# Computed substitutions at an arginine-centred site on a bacterial synthase

An arginine was the most distinctive residue of this site: a long, positively charged side chain in a loop, among small alanines, threonine and prolines. The target was 6-carboxy-5,6,7,8-tetrahydropterin synthase from Pseudomonadota, and the binder was an antibody Fv. Both the structures and the binding changes came from a prediction model; nothing was measured in the laboratory.

Target sequence: MQFTVHQRFFFDAAHTLQREVEAAGSRRIHGHTYHAEISVAGPRDPETGMVIDLGHLRTRCAALREQLDHHLLDEVPGLGPATLENLCVFIATALADLRPAPSRVRVWREGVGDGCVLDL

Starting binder, heavy then light chain: VH: QVQLQQSGAELVKPGASVKLSCTPSGFSLLNLWIQWVKQRPEQGLEWIGRIYANNGDIKYDPKFQGKATITADTSSNTAYLQLSSLTSEDTAVYYCASLGLQIAIEGILYYWGQGTTVTVSS VL: DIEMTQSPSSLGVSVGEKVTMSCKSSQNLLYSNDQKNYLAWYQQKPGQSPKLLIYWASTRASGVPDRFTGTGSGTDFTLTISSVKAEDLAVYYCQQDYDHVLTFGAGTKLELK

Backbone model:
């Protein structure tokens, strides 16, 4: 029997991006609320009844949130350009030592209506 | 694509120390788990340890405790392996390696540096 | 430490032949919570850095030809090359990362006859 459990968090951050169509607007600082969801798929551990300890996953997500929340993403070390794709990679690599390993990372902006999924 | 550029070959005397470097190009060190691997001439691969500079997580194989010191300098985007009290047993090629960007498992070594040859002569 | 034992130590084959090589771990590498075997295979050609072929025992890394297949679970694993090419001359290493302490097998050297 397979389950998928998840932990979500959100953070408020700003960024600048250069886009061909929106170059002038993209050079301005834009603030957004970002949502992240980390999914872990697997059977329950027969001893604990859990796929993963969600309390532990939540603690790890809180540490990630501290790196991102109320920051200019352009200045977050290790993120690179402040794209949804790079946010997914940043989060996934920060959690690369988890056992069980994450199966998916999703980042989206509700107010913009866009998002990115990284399948692992 | 991430490339791991390693420092050049070293010829050193027994008892000395050496510091090897590993610099990712096109990507930040802070988003990589840098692993160090030793390969003696005509022999297999031996894990030394790793660092995740983002949170300061460092781990060593017990056999290299006291021999190896792994550090990172985020301002230069470079990870380091220092080897102390060198002996002929330390003559080897030393690789740095890291996870792949879509294989986010810290112990799966997708990117490999070219290796640094250390020769301890006496 | 989890010990990794590879066999044979060397293997001579002709182009087009099927090759199998074995990797055995001293402990179970199947993590019950995600049903993944934390076992990888690497290829190292003479004078080159190792190259990842297979991870999670059976998942082919990007760009690795279909002729390379990883199988097995738990403590017993196999790398198969379905039709050997001249470019496959290399040493093949298995590696575990089950307990975050990475260990490698001693390698299987593939030689063309």
């Amino acid at each position: 029997m397979q389950f998928t459990v998840h932990q979500r968090f959100f953070f408020d951050a700003a960024h600048t991006l250069q886009r061909e169509v929106e170059a002038a607007g993209s050079r301005r600082i834009h603030g957004h609320t970002y949502h992240a969801e980390i999914s872990v798929a697997g059977p329950r551990d027969p001893e604990t009844g859990m796929v993963i300890d969600l309390g532990h996953l939540r603690t790890r997500c809180a540490a990630l949130r501290e790196q991102l929340d109320h920051h200019l993403l352009d200045e977050v070390p290790g993120l690179g350009p402040a794209t949804l794709e790079n946010l997914c990679v940043f989060i996934a690599t920060a959690l690369a030592d988890l056992r069980p390993a994450p199966s998916r990372v999703r980042v989206w902006r509700e107010g913009v209506g866009d998002g990115c999924v990284l399948d692992l | 694509q991430v490339q791991l550029q390693q420092s050049g070959a070293e010829l050193v005397k027994p008892g000395a120390s050496v510091k090897l470097s590993c610099t990712p190009s096109g990507f930040s060190l802070l988003n990589l788990w840098i692993q160090w691997v030793k390969q003696r001439p005509e022999q297999g691969l031996e894990w030394i340890g790793r660092i995740y500079a983002n949170n300061g997580d460092i781990k060593y194989d017990p056999k290299f405790q006291g021999k190896a010191t792994i550090t990172a300098d985020t301002s230069s985007n470079t990870a380091y392996l220092q080897l102390s009290s060198l002996t002929s047993e330390d003559t080897a090629v030393y690789y740095c390696a890291s996870l792949g960007l879509q294989i986010a498992i810290e112990g799966i070594l997708y990117y490999w540096g070219q290796g640094t040859t250390v020769t301890v002569s006496s | 430490d989890i010990e990794m034992t590879q066999s044979p130590s060397s293997l001579g084959v002709s182009v087009g032949e099927k090759v199998t090589m074995s990797c055995k771990s001293s402990q179970n590498l199947l993590y019950s919570n995600d049903q993944k075997n934390y076992l990888a295979w690497y290829q190292q050609k003479p004078g080159q850095s190792p190259k990842l072929l297979i991870y999670w025992a059976s998942t082919r890394a990007s760009g690795v030809p279909d002729r390379f297949t990883g199988t097995g679970s738990g403590t017993d694993f196999t790398l198969t090359i379905s039709s050997v090419k001249a470019e496959d001359l290399a040493v093949y290493y298995c590696q575990q990362d089950y307990d975050h302490v990475l260990t490698f097998g001693a390698g299987t050297k593939l030689e063309l006859k």

Numbering runs sequentially along each chain; H: and L: mark the binder's heavy and light chains, and residues without a prefix belong to the target. The arginine is Arg99. In the starting model it was held by a salt bridge from H:Glu106, another from L:Asp97, and the rings of L:Tyr31, L:Tyr38 and L:His100. The heavy chain also covered the helix from Ala92 to Leu95 and reached Pro77 and Gly78.

## 1. Candidate L:H100L

With L:H100L, in CDR-L3, binding was predicted to deteriorate sharply versus the template, which stayed in place. L:His100 had rested on Asp97 and Arg99; the leucine's placement was too uncertain to describe. Leucine lacks a polar aromatic ring, which probably suited this charged pair better.

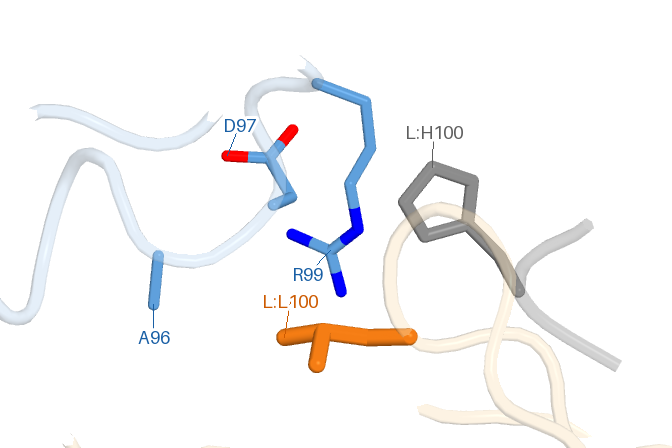
Close-up of L:H100L with target residues Ala96, Asp97 and Arg99; old side chain gray, new one orange, target residues blue. Dashes in these pictures mark polar contacts in a single prediction; the description keeps to bonds found in a majority of the models.

## 2. Candidate L:N33L

L:N33L, in CDR-L1, seemed to diminish predicted affinity severely, and the template was kept. The side chain of L:Asn33 had hydrogen-bonded to the backbone of Val51 and touched Pro100. Leucine cannot make that hydrogen bond, a likely part of the loss, though its own contacts were not modelled reliably.

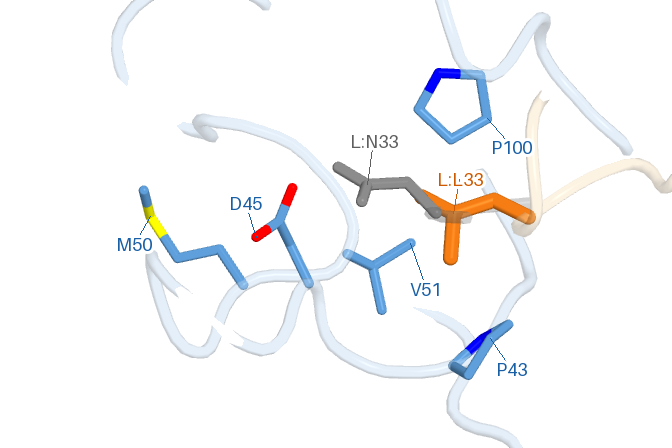
Close-up of L:N33L with target residues Pro43, Asp45, Met50, Val51 and Pro100.

## 3. Candidate L:Y38Q

As a result of L:Y38Q, also in CDR-L1, affinity toward the target was predicted to be lost, and the template did not change. L:Tyr38 had laid its ring against Arg99. Glutamine is polar but not aromatic, so it probably could not replace that contact; the model gave no dependable position for it.

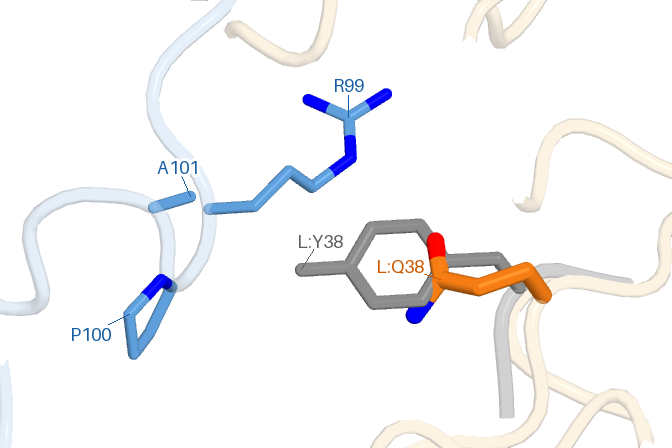
Close-up of L:Y38Q with target residues Arg99, Pro100 and Ala101.

## 4. Candidate H:S28T with H:D57I

The variant carrying H:S28T in CDR-H1 and H:D57I in CDR-H2 was expected to bind the target far less tightly than the template, which remained. H:Ser28 had touched Gly78, while H:Asp57 sat near Asp97, a like charge. Removing that repulsion might have been expected to help, so the old contacts do not explain the result. Neither new side chain was placed with confidence, and the loss cannot be divided between them.

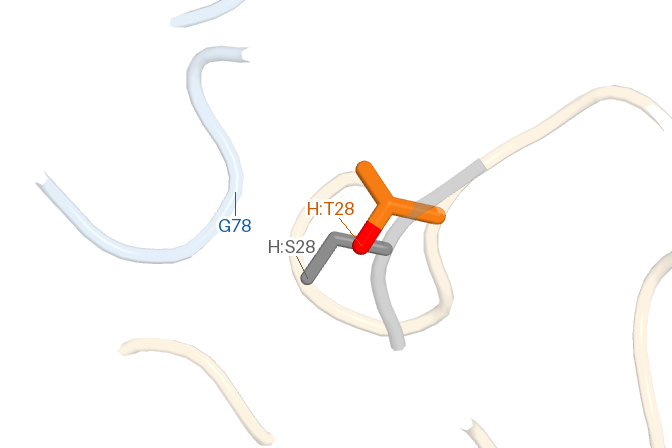
Close-up of H:S28T with target residue Gly78.

## 5. Candidate H:N31F

The H:N31F variant, changed in CDR-H1, was predicted to engage the target less strongly than the template did, so it was set aside. H:Asn31 had nestled against Gly78, Phe90 and Thr93. Phenylalanine is larger and nonpolar, and probably fitted less well there, but its modelled position was too unsure to show how.

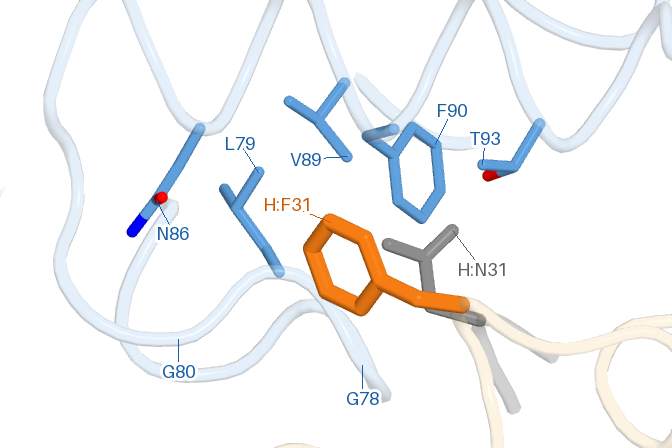
Close-up of H:N31F with target residues Gly78, Leu79, Gly80, Asn86, Val89, Phe90 and Thr93.

## 6. Candidate H:W33T

With H:W33T, in CDR-H1, binding was predicted to deteriorate heavily versus the template, which was retained. The side chain of H:Trp33 had hydrogen-bonded to the backbone of Thr93 and covered Ala96 and Asp97. Threonine is far smaller and has no ring, so much of that surface was probably left uncovered. No trustworthy contacts were available for it.

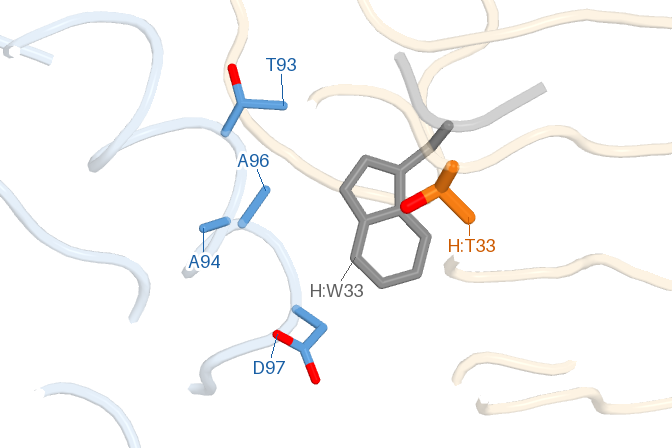
Close-up of H:W33T with target residues Thr93, Ala94, Ala96 and Asp97.

## 7. Candidate L:Y31Q

L:Y31Q, in CDR-L1, seemed to leave predicted affinity intact; it brought no gain and was not carried forward. The side chain of L:Tyr31 had hydrogen-bonded to the backbone of Arg99 and lain against Arg99 and Pro100. Glutamine kept only a faint touch on Arg99, and H:Ser28 lost its contact with Gly78. These losses do not explain an unchanged prediction; perhaps the tyrosine had contributed little in this template.

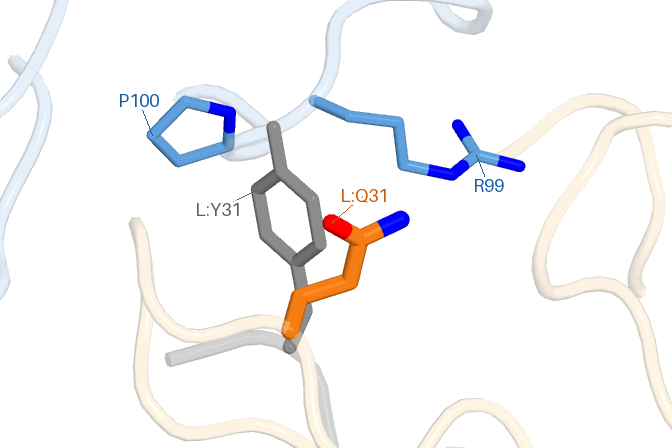
Close-up of L:Y31Q with target residues Arg99 and Pro100.

## 8. Candidate H:S28T with H:W33Y

As a result of H:S28T and H:W33Y, both in CDR-H1, affinity toward the target was predicted to be lost, and the template stood. H:Ser28 had met Gly78; H:Trp33 had bonded to the backbone of Thr93 and covered Ala96 and Asp97. Tyrosine is aromatic but smaller than tryptophan, which may have mattered. Still, the two substitutions came together, and neither replacement was resolved clearly.

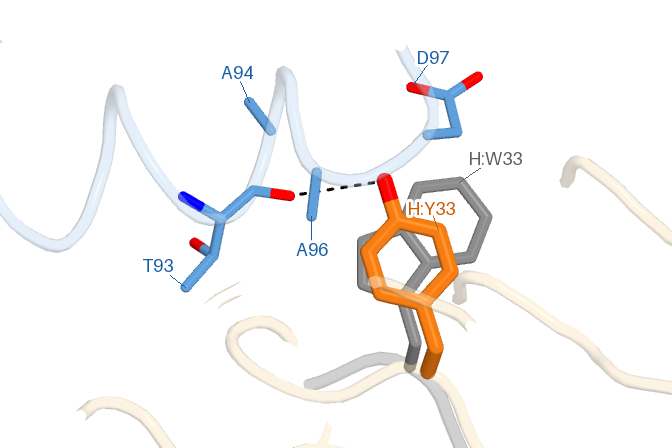
Close-up of H:W33Y with target residues Thr93, Ala94, Ala96 and Asp97.

## 9. Candidate H:E106I

The H:E106I variant, changed in CDR-H3, was expected to bind the target more tightly than the template, and it became the new template. The salt bridge from H:Glu106 to Arg99 disappeared, but isoleucine kept the backbone-to-backbone hydrogen bond with Ala96 and the contacts with Ala96 and Asp97. The backbone of L:Tyr98 and the side chain of L:His100 now hydrogen-bonded to Arg99, while H:Trp33 gave up its contact with Ala96. A compact nonpolar side chain probably suited Ala96 and avoided glutamate's repulsion from Asp97.

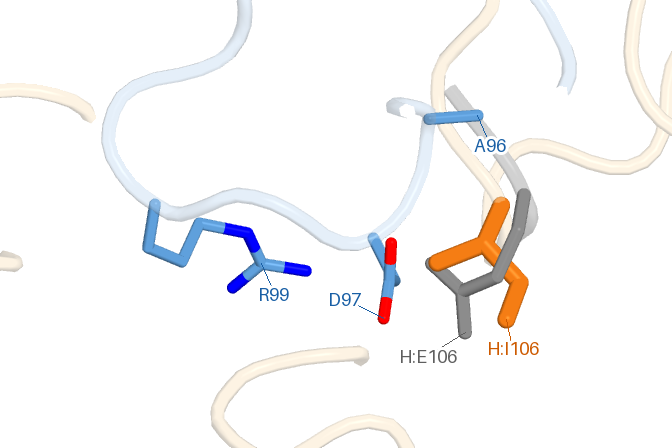
Close-up of H:E106I with target residues Ala96, Asp97 and Arg99.

## 10. Candidate H:L99F with H:I105N

The variant carrying H:L99F and H:I105N, both in CDR-H3, was predicted to engage the target more strongly than the template did, and it was carried forward. H:Leu99 had only grazed Thr93 and Ala96; phenylalanine lay firmly against both. H:Asn105 touched Ala96 and Arg99 as lightly as H:Ile105 had touched Ala96 and Ala101. Nearby, H:Tyr52 gained Thr93 and H:Leu101 gained Val89 and Ala92. In exchange, H:Ser28 lost Gly78, H:Ala104 lost Ala92, and H:Ile106 lost its backbone bond to Ala96. The larger aromatic side chain may have helped, but the pair was never separated.

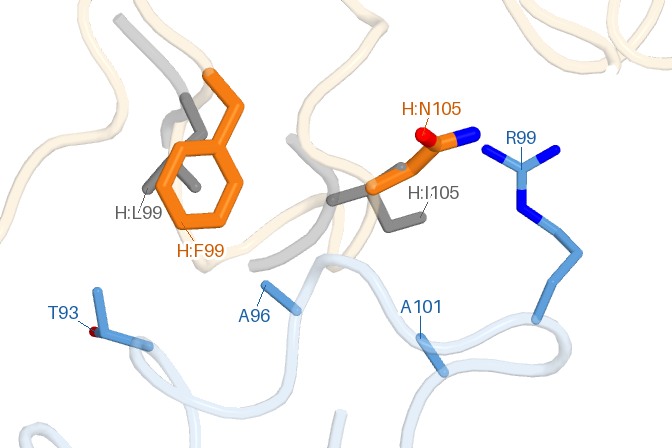
Close-up of H:L99F and H:I105N with target residues Thr93, Ala96, Arg99 and Ala101.

## 11. Candidate H:I106Y

With H:I106Y, in CDR-H3, binding was predicted to deteriorate versus the template, which was kept. Tyrosine still covered Ala96 and Asp97 and even restored the backbone bond to Ala96. However, L:His100 lost its hydrogen bonds to Arg99 and the backbone of Asp97, along with its packing against Asp97, keeping only a contact with Arg99. Tyrosine's bulk probably disturbed this neighbour, where isoleucine had not.

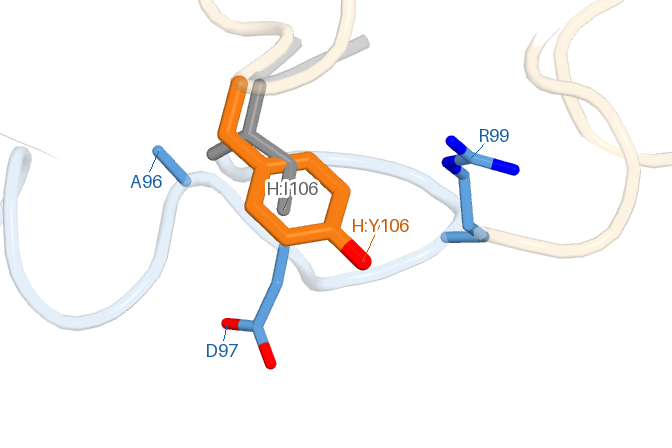
Close-up of H:I106Y with target residues Ala96, Asp97 and Arg99.

## 12. Candidate L:Y98R

L:Y98R, in CDR-L3, seemed to leave predicted affinity intact, so the template did not change. The backbone of L:Tyr98 had hydrogen-bonded to Arg99; with arginine there, only a slight touch remained. Neither that loss nor a second positive charge nearby accounts for the level result.

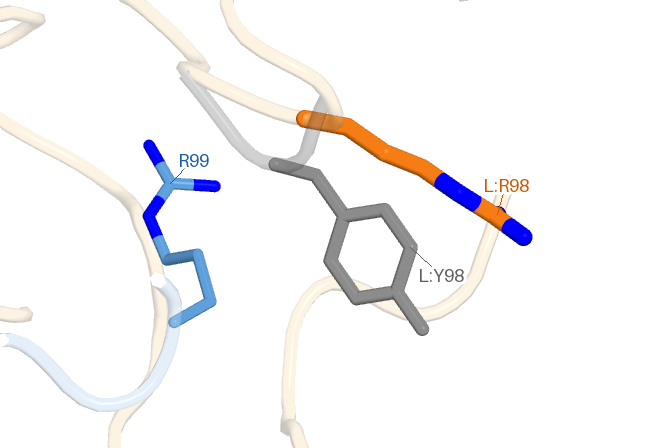
Close-up of L:Y98R with target residue Arg99.

## 13. Candidate H:Y52I

As a result of H:Y52I, in CDR-H2, much affinity toward the target was predicted to be lost, and the template was retained. H:Tyr52 had spread over Thr93 and Ala94. Isoleucine is smaller and not aromatic, so it probably covered these residues less well, although its pose was not reliable enough to confirm this.

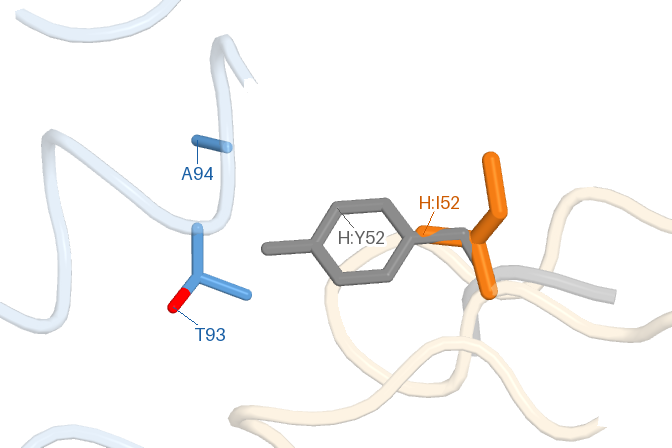
Close-up of H:Y52I with target residues Thr93 and Ala94.

## 14. Candidate L:D97E

The L:D97E variant, changed in CDR-L3, was expected to bind the target less tightly than the template, which stayed. The backbone bond from this position to Arg99 survived, and glutamate added a salt bridge to Arg99. The contacts therefore do not explain the loss; the extra length of glutamate may have carried a cost they do not show.

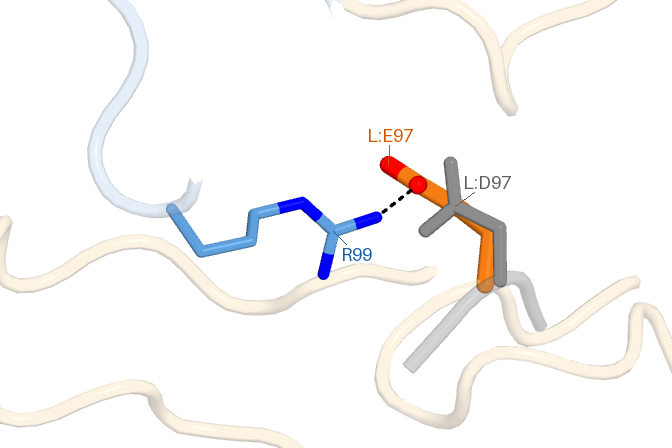
Close-up of L:D97E with target residue Arg99.

## 15. Candidate H:N54L with L:H100K

The variant carrying H:N54L in CDR-H2 and L:H100K in CDR-L3 was predicted to engage the target less strongly than the template did, and it was dropped. H:Asn54 had hydrogen-bonded to Gln67 and touched Phe90; leucine touched both but lost the hydrogen bond. L:Lys100 kept the bond to the backbone of Asp97 but lost the histidine's packing there and its hydrogen bond to Arg99. H:Asn31 also lost its bond to the backbone of Gly78. Lysine's positive charge probably suited Arg99 poorly, but the shares of the two substitutions remain unknown.

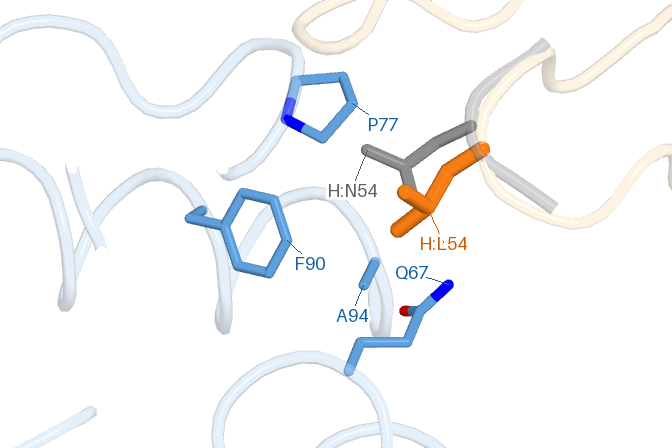
Close-up of H:N54L with target residues Gln67, Pro77, Phe90 and Ala94.

## 16. Candidate H:A104Y

With H:A104Y, in CDR-H3, binding was predicted to improve over the template, and the variant replaced it. H:Ala104 had made only passing contact with Ala96, Ala101 and Leu120. The tyrosine side chain hydrogen-bonded to the backbone of Ala92 and covered Ala92, Ala96, Ala101, Pro102 and Leu120, while L:Tyr31 regained Pro100. A large aromatic side chain with a polar group probably suited this mostly nonpolar surface.

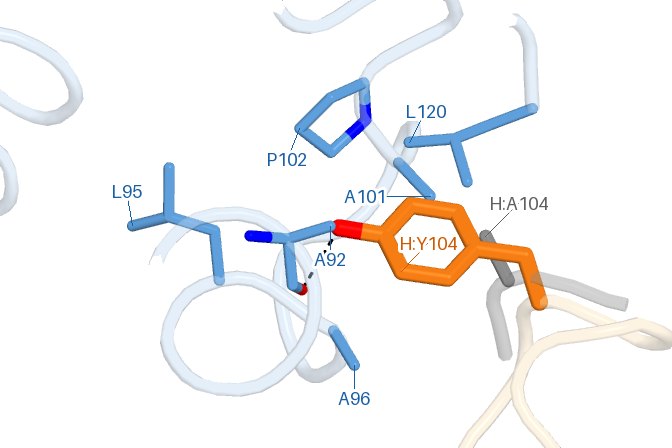
Close-up of H:A104Y with target residues Ala92, Leu95, Ala96, Ala101, Pro102 and Leu120.

## 17. Candidate H:L101P

H:L101P, in CDR-H3, seemed to diminish predicted affinity, and the template held. H:Leu101 had rested on Val89; proline kept no lasting contact with the target. H:Tyr104 lost its bond to the backbone of Ala92 and its contact with Ala101, gaining only Thr93, and H:Asn54 lost Phe90. Proline's rigidity probably disturbed the loop.

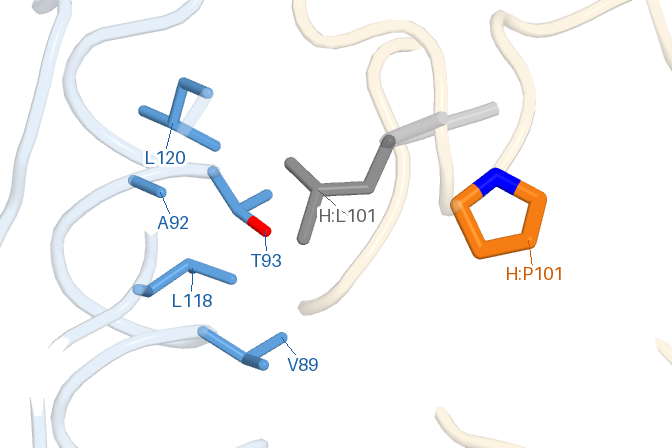
Close-up of H:L101P with target residues Val89, Ala92, Thr93, Leu118 and Leu120.

## The best design and what the target wants

The best design was the template from candidate 16, carrying H:L99F, H:A104Y, H:I105N and H:E106I. It was predicted to bind far better than the starting binder, with a confidently modelled interface.

Final binder, heavy then light chain: VH: QVQLQQSGAELVKPGASVKLSCTPSGFSLLNLWIQWVKQRPEQGLEWIGRIYANNGDIKYDPKFQGKATITADTSSNTAYLQLSSLTSEDTAVYYCASFGLQIYNIGILYYWGQGTTVTVSS VL: DIEMTQSPSSLGVSVGEKVTMSCKSSQNLLYSNDQKNYLAWYQQKPGQSPKLLIYWASTRASGVPDRFTGTGSGTDFTLTISSVKAEDLAVYYCQQDYDHVLTFGAGTKLELK

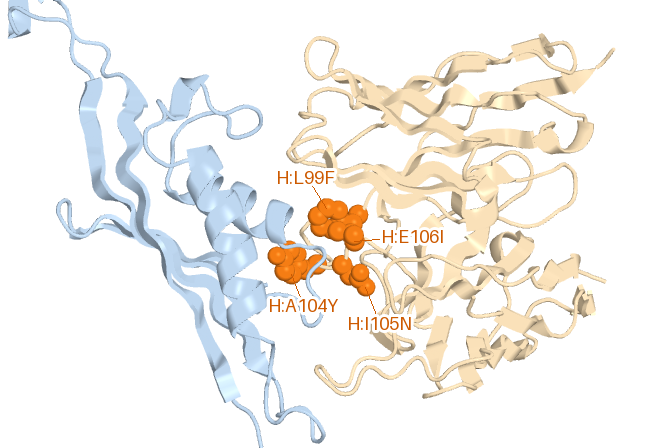
The whole final complex, target pale blue and binder pale orange, with the side chains that differ from the start as orange spheres.

Around Arg99 and Asp97, the predictions favor histidine at L:100, tyrosine at L:38 and aspartate at L:97; even glutamate was worse at L:97, despite its salt bridge. At H:106 they favor compact, nonpolar isoleucine over glutamate or tyrosine. L:31 and L:98 tolerated the single changes tried, each in its own template.

Over the helix and the loop after it, they favor broad aromatic side chains: tryptophan at H:33, tyrosine at H:52 and tyrosine at H:104, with leucine at H:101 against Val89. Phenylalanine at H:99 looks useful, but was tested only alongside H:I105N. At the edges, asparagine is favored at H:31 and L:33, and probably at H:54, where the evidence is shared with L:H100K. H:Ser28 and H:Asp57 are best left alone for now, since their substitutions were never tested singly.

What the predictions advise against is trimming the aromatic residues at H:33, H:52 and L:38, putting leucine at L:33 or L:100, or placing proline at H:101.